# A nanobody against an actinomycete SH3 domain-containing protein

The surface covered by this nanobody lay mostly on two loops of its target, an SH3 domain-containing protein from Actinomycetes. One loop offered an arginine and a proline, and the other a tyrosine amid accessible backbone. All structures and binding outcomes here were computed, and none came from an experiment.

Target sequence: MFVLTCDHQIPNRPPLRVEVDDEVVVEHRTSDWPEFVFVTAYKGSGWVPARHLAIDGNTATVIRPYDTTELAARVGERVERIHNDAQSGWSWCRNDRGEEGWVPNRSLDQLN

Starting nanobody: EVQLVESGGGLVQAGGSLRLSCVASGITISDRRIAWYRQPPGNERDWVATIIGDSTKYADSVKGRFTVSRDNAKNTLYLQMNSLEPEDTATYYCWDNDNEIWGQGTLVTVSS

A model of the two together, with the target as the first chain:
């Protein structure tokens, strides 16, 4: 069980879910998260880990599925960590309402 | 000020049709990535369709039943929905990817 040490606000952009063999356009944006690449598809846009993509210039093919959904949460809120993606620095979490999504590891503290 | 305003929702019997409109102001829609999303009651927003220039793409669940079109003179995007099913019941939103702006939505209820 983990607790939020600061609020996690989510983007206004709808979640993007990509599957293997999806084609996306790559935008070379600078971010605080160096493992992520901003991509755009017909079904939306979002930040996807570069290791999930076979990048060729300004386009990429998805080689591993990814869901960009983030979990909004307030400081002091408790969540279950389902999967820790240590390489990206984010964890897939579930709240007590059954909602799921990514939360930055730096915003989580493990309860003893 | 950029605004998107949806209209045309209502109550319709299964098998029926509706045409939704999304009127834009503050932007010109002719060269933009504009999409339709829908939010079923108690669920997250799901992608429905996107238009970019002359290209259109549809979610598998609506392909063959829904058609997106654009009238540049009226700065309006349309969603023609045919063969409606109760599972199409949702609030329908248009989304401007570049400005990350949602419309206010229009409710479609499909009764059996």
């Amino acid at each position: 069980m983990f607790v939020l040490t600061c609020d996690h606000q989510i983007p206004n952009r709808p979640p993007l879910r990509v599957e293997v063999d999806d084609e996306v356009v790559v935008e070379h944006r600078t971010s605080d998260w160096p493992e992520f690449v901003f991509v755009t598809a017909y079904k939306g846009s979002g930040w996807v880990p570069a290791r999930h993509l076979a990048i060729d210039g300004n386009t990429a093919t998805v080689i591993r599925p990814y869901d960009t959904t983030e979990l909004a949460a307030r400081v002091g809120e408790r969540v279950e960590r389902i999967h820790n993606d240590a390489q990206s620095g984010w964890s897939w979490c579930r709240n007590d309402r059954g909602e799921e999504g990514w939360v930055p590891n730096r915003s989580l503290d493990q309860l003893n | 000020e950029v605004q998107l305003v949806e209209s045309g929702g209502g109550l319709v019997q299964a098998g029926g049709s509706l045409r939704l409109s999304c009127v834009a102001s503050g932007i010109t829609i002719s060269d933009r990535r504009i999409a339709w999303y829908r939010q079923p009651p108690g669920n997250e927003r799901d992608w429905v369709a996107t238009i970019i220039g002359d290209s259109t793409k549809y979610a598998d669940s609506v392909k063959g039943r829904f058609t997106v079109s654009r009238d540049n003179a009226k700065n309006t995007l349309y969603l023609q929905m045919n063969s409606l099913e109760p599972e199409d019941t949702a609030t329908y939103y248009c989304w401007d990817n570049d400005n990350e702006i949602w419309g206010q939505g229009t409710l479609v209820t499909v009764s059996s």

Numbering runs sequentially along each chain, without an antibody scheme. Initially, the binder's CDR2 and framework W47 surrounded target Y42, while CDR3 and framework W102 met the target loop from N12 to P14. Each round was compared with the reference, the best design up to that point.

## The two target loops

Round 1 combined R to K at position 33, S to R at 55, K to Y at 57 and W to Q at 95, and predicted binding was far weaker. Binder R33 had lain against target T40, S55 and K57 had met target Y42, and W95 had covered target N12, R13 and P14. With both loops' partners altered, no reliable pose emerged.

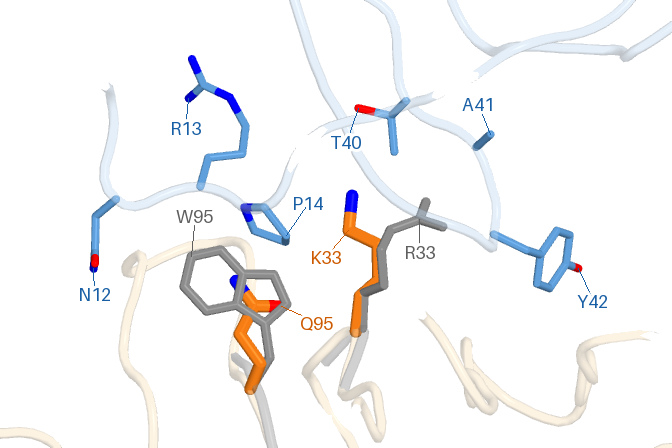
R to K at 33 and W to Q at 95, overlaid on the earlier pose near target N12 to P14 and T40 to Y42, with old side chains gray, new ones orange and target residues blue. These views use one predicted model apiece and draw its polar contacts as dashes; the discussion ignores those that don't recur across predictions.

Round 2 made T to E at position 50, S to I at 55, K to Q at 57 and W to F at 95, and ranked far worse. Binder T50 had nestled against target Y42 and hydrogen-bonded to its backbone. A charged glutamate may have fitted badly there, though the uncertain pose left the cause open.

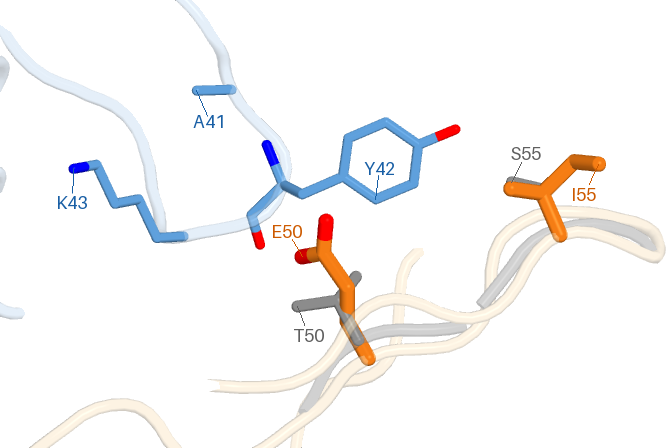
S to I at 55 and T to E at 50, overlaid on the earlier pose beside target A41, Y42 and K43.

In round 3, K to Y at position 57 alone left predicted binding essentially unchanged. The CDR2 tyrosine rested on target Y42 as lysine had, although binder W47 and S55 lost their hydrogen bonds to that residue. The positive charge appeared dispensable.

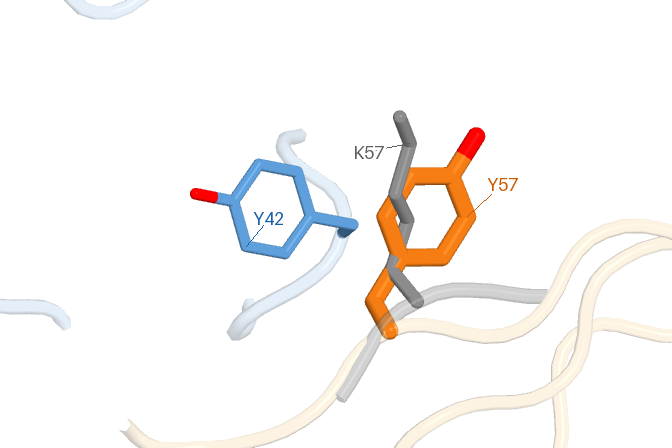
K to Y at 57 beside target Y42.

Round 4 brought I to L at position 52, S to T at 55, N to M at 97 and E to A at 100, giving a much poorer predicted binder. In CDR3, N97 had hydrogen-bonded to target S45, and E100 had formed a salt bridge with target R13. The variant could not be placed confidently, plausibly because both polar side chains were gone.

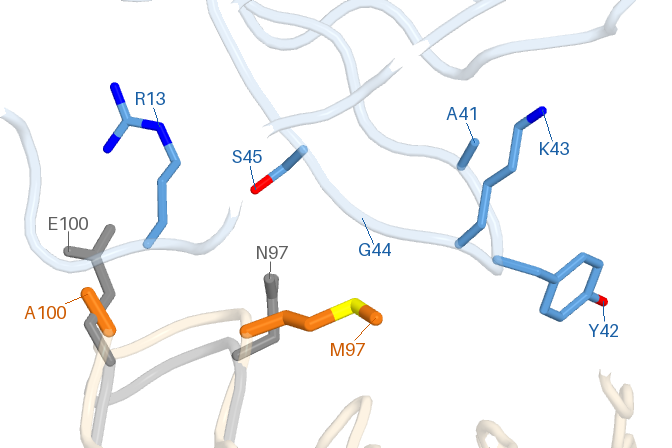
E to A at 100 and N to M at 97, with target R13 and A41 to S45.

Round 5, with R to I at position 33, I to M at 34, D to K at 98 and N to A at 99, ranked worse. Of these binder residues, only R33 in CDR1 had steadily touched the target. Isoleucine could not reproduce its side-chain hydrogen bonding, but no dependable pose was available to test that explanation.

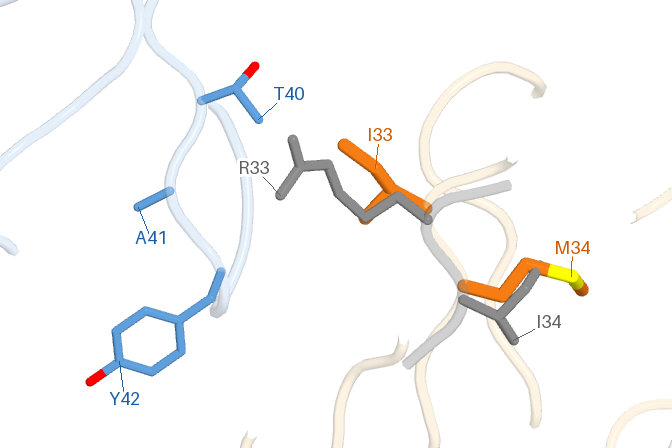
R to I at 33 and I to M at 34 near target T40, A41 and Y42.

Round 6 paired W to Y at position 95 with E to K at 100, which was expected to reduce affinity sharply. The pose became uncertain. Tyrosine preserved an aromatic ring, whereas lysine put a positive charge where glutamate had met target R13, making repulsion a reasonable suspect.

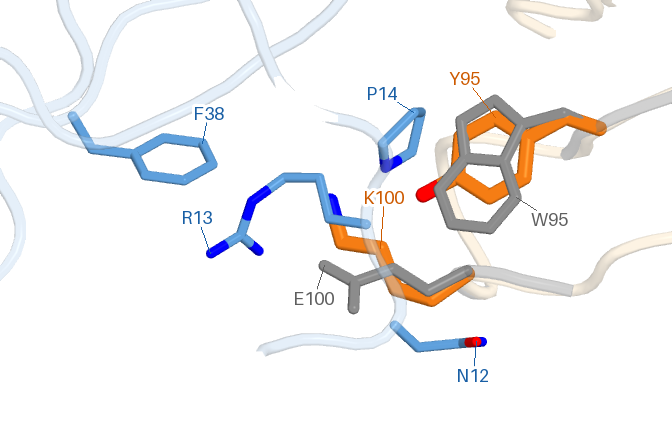
E to K at 100 and W to Y at 95, overlaid on the earlier pose with target N12, R13, P14 and F38.

## Around target Y42

K to R at position 57, in round 7, ranked about level with the reference. Arginine also lay against target Y42, while binder S55 lost its hydrogen bond there. Lysine, tyrosine and arginine all offer carbon-rich surfaces to a ring, which may explain their equivalence.

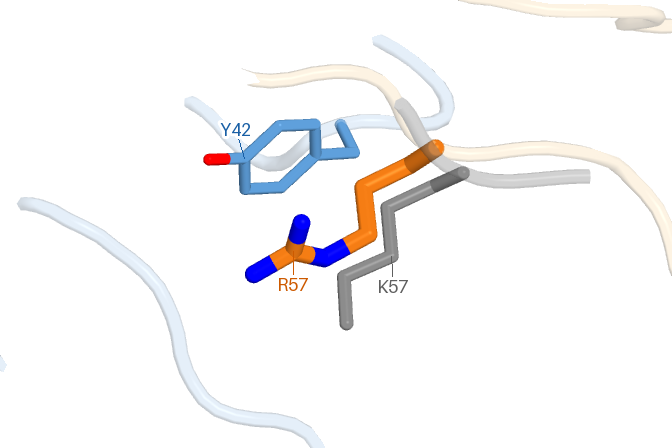
K to R at 57 beside target Y42.

Round 8 combined T to L at position 50 with I to V at 52, and predicted binding was much weaker. Both CDR2 residues had touched target Y42. Leucine removed a hydroxyl and valine shortened a hydrophobic side chain, and the model found no convincing pose.

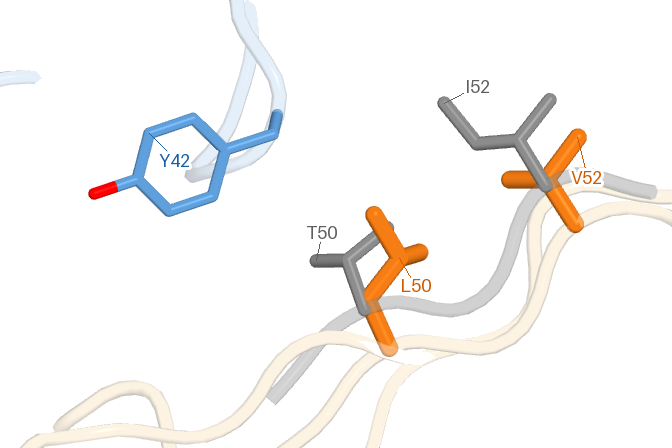
T to L at 50 and I to V at 52 beside target Y42.

Round 9 joined I to Y at position 52 with E to L at 100, and ranked far worse. This enlarged a neighbor of target Y42 while removing the acid that paired with target R13. Without a trustworthy pose, the two effects could not be separated.

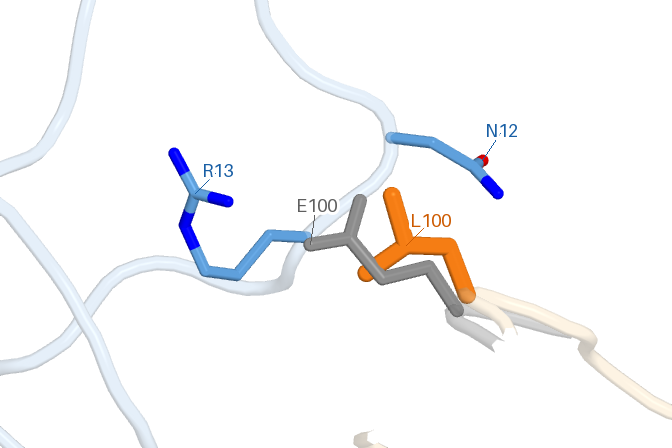
E to L at 100, overlaid on the earlier pose near target N12 and R13.

R to L at position 33 and S to P at 55 made round 10 a poorer predicted binder. Leucine only grazed target T40, A41 and Y42, losing arginine's hydrogen bond to the A41 backbone. Proline gave up serine's bond to target Y42, and binder W47 lost its bond too. Fewer polar links probably contributed.

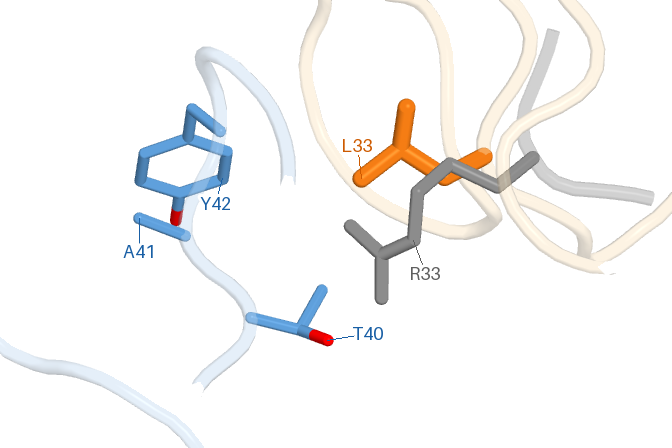
R to L at 33 facing target T40, A41 and Y42.

In round 11, R to Q at position 33 was expected to enhance affinity. Arginine had leaned on target T40 and bonded to the A41 backbone, whereas glutamine hydrogen-bonded to the backbones of both A41 and Y42. Its neutral amide can donate and accept hydrogen bonds, which seemed to suit this loop, even though binder W47 lost its bond to Y42. The variant became the reference.

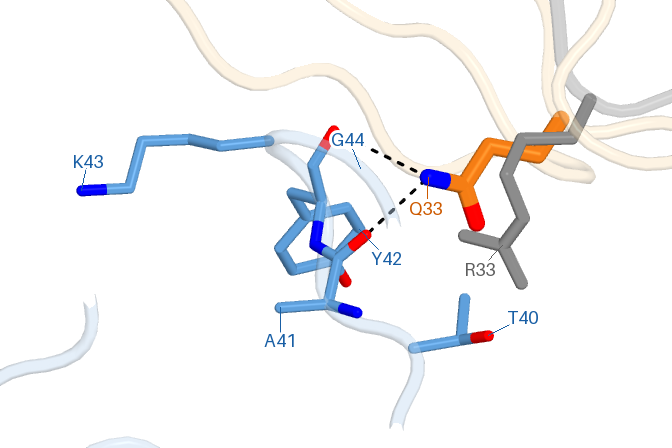
Target T40 to G44 alongside R to Q at 33.

T to L at position 50 alone, in round 12, ranked far worse. Threonine had touched target Y42 and bonded to its backbone, but with leucine no credible pose remained. This substitution was therefore damaging by itself, presumably through the missing hydroxyl, the extra bulk or both.

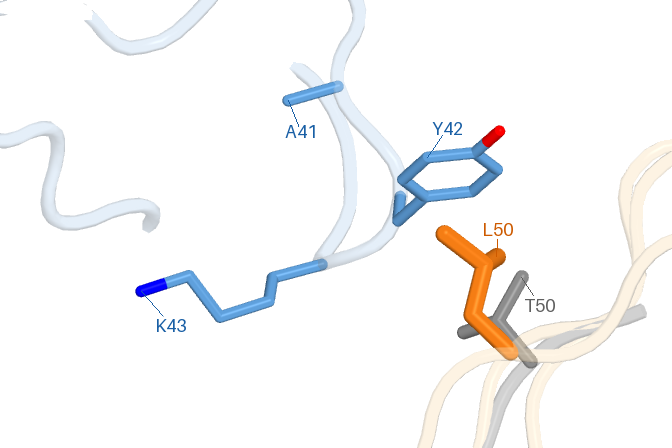
T to L at 50, overlaid on the earlier pose beside target A41, Y42 and K43.

Round 13 made I to L at position 52, with no appreciable change in predicted binding. In this background both isomers merely brushed target Y42, so rearranging the same atoms apparently mattered little. Binder Q33 lost its bond to the Y42 backbone without an evident cost.

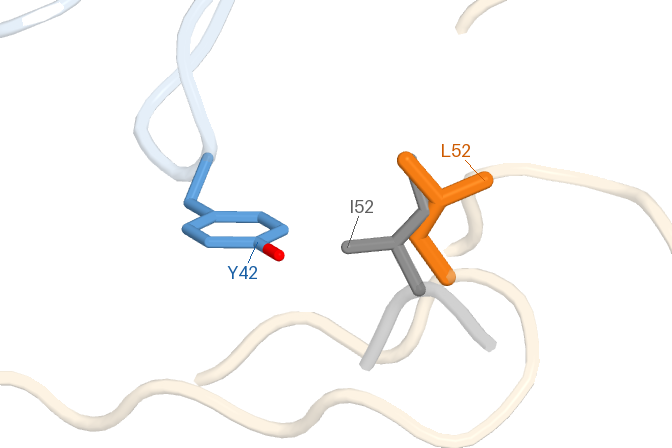
I to L at 52 near target Y42.

## The flank at target G44 and S45

Round 14 combined S to P at position 55 with N to G at 97, and predicted binding was far weaker. Binder S55 no longer had a steady contact in the reference, but N97 still bonded to target S45. No pose was reliable. Losing the amide could have mattered, as could stiffening CDR2 with proline or loosening CDR3 with glycine.

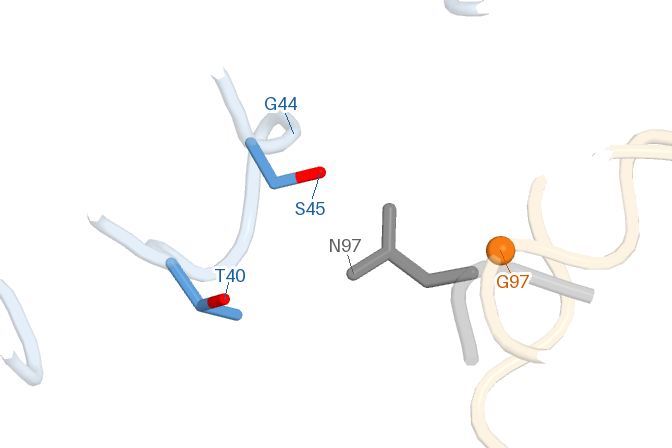
N to G at 97 near target T40, G44 and S45.

Round 15, with Q to W at position 33 and K to Y at 57, ranked worse. Tryptophan lay against target Y42 and G44 in place of glutamine's backbone hydrogen bonds, and binder Y37 lost its bond to the target K43 backbone. Y57 kept the contact with Y42 and had been neutral earlier, so tryptophan was the likelier cause.

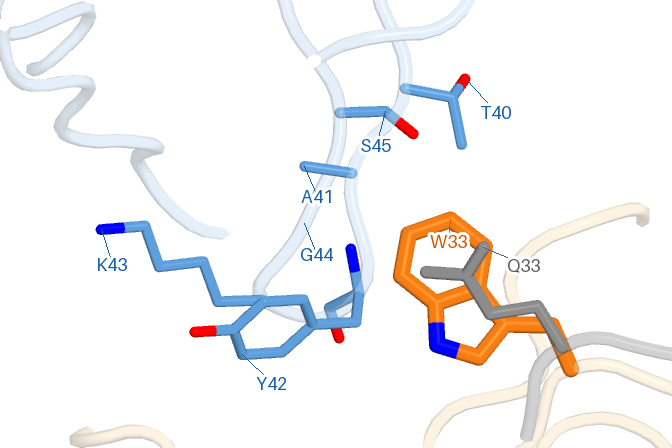
Q to W at 33 against target T40 to S45.

S to M at position 55 and N to H at 97 were expected to reduce affinity in round 16. Methionine, like serine, made no lasting contact. Histidine traded the hydrogen bond with target S45 for one with target E27 and contact with T40, while binder Q33 lost its bond to the Y42 backbone. The new contacts apparently did not compensate.

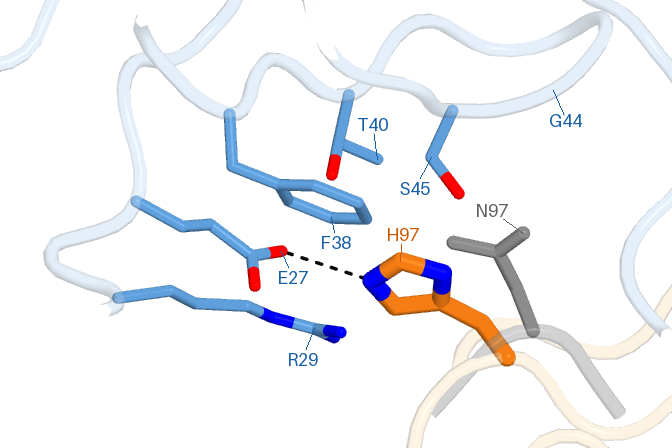
N to H at 97 among target E27, R29, F38, T40, G44 and S45.

## Target R13, P14 and the Y42 loop

Round 17 paired K to Y at position 57 with W to Y at 95, and predicted binding was stronger. Y57 still met target Y42, and Y95 covered target R13 and P14 as tryptophan had. Binder E100 gained packing against R13, while Q33 lost its bond to the Y42 backbone. The smaller ring at 95 may have let CDR3 settle closer, though that substitution was never tested alone. Both tyrosines entered the reference, and their success cast further suspicion on the lysine in round 6.

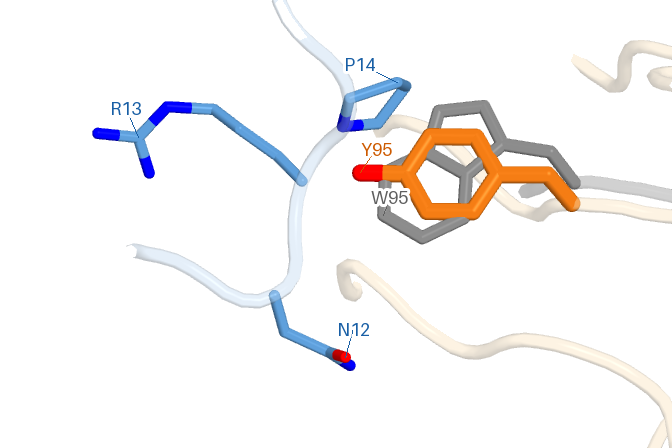
W to Y at 95 beside target N12, R13 and P14.

Round 18 made Q to M at position 33, Y to E at 57, N to Q at 97 and E to G at 100, giving a far poorer predicted binder. It removed the amide bonded to target A41, the ring against Y42 and the acid then paired with R13 and R29, and lengthened the partner of S45. The pose was unresolved, and no single substitution could be blamed.

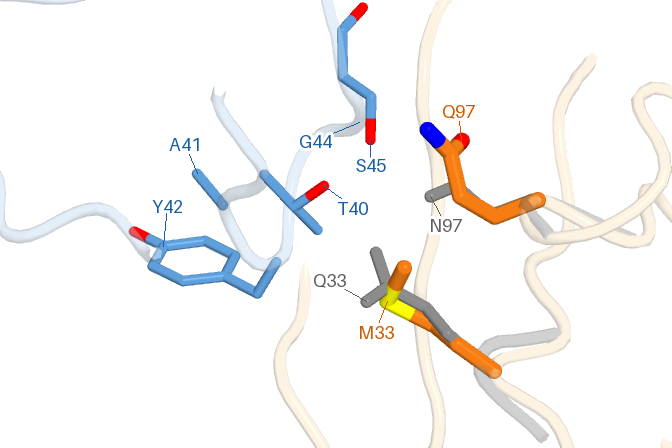
Q to M at 33 and N to Q at 97, overlaid on the earlier pose with target T40, A41, Y42, G44 and S45.

Round 19 combined R to D at position 32, I to M at 34, T to S at 50 and I to W at 52, and ranked better. Positions 32 and 34 in CDR1 made no steady contact before or after. Serine gave up threonine's packing on target Y42 but kept the backbone hydrogen bond. Where isoleucine had reached only Y42, tryptophan spread across target V25, T40, A41 and Y42. Binder Q33 gained a bond to the target G44 backbone, and binder E44 lost its salt bridge with target R17. The broad indole contact was an appealing explanation, but all four substitutions were carried forward together.

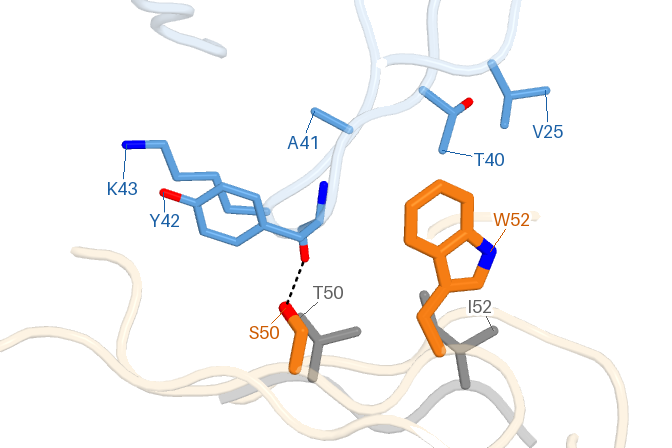
I to W at 52 and T to S at 50 with target V25 and T40 to K43.

## The whole interface

The round 19 design was the best overall. It ranked far better than the start, with a confidently predicted interface.

Final nanobody: EVQLVESGGGLVQAGGSLRLSCVASGITISDDQMAWYRQPPGNERDWVASIWGDSTYYADSVKGRFTVSRDNAKNTLYLQMNSLEPEDTATYYCYDNDNEIWGQGTLVTVSS

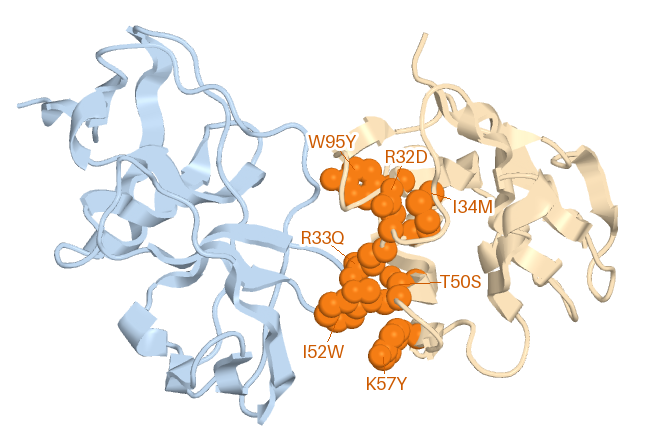
The final complex, with the target pale blue, the binder pale orange and side chains differing from the start as orange spheres.

Along the target backbone from A41 to G44, the predictions favored compact polar partners: glutamine at binder position 33 and a small hydroxyl side chain at 50. These had the clearest evidence, since glutamine helped by itself and leucine at 50 was harmful by itself. Around target Y42, the preferred design used tryptophan at 52 alongside framework W47, while 57 accepted tyrosine, lysine or arginine.

On the other loop, the predictions favored an aromatic ring at binder position 95, best seen as tyrosine, with framework Y37 and W102 also covering target P14. They supported keeping E100 opposite target R13 and N97 beside target S45, since every variant replacing either ranked worse, although always with other substitutions present. They argued against hydrophobic residues at 33, bulk or charge at 50, and removing or reversing the negative charge at 100.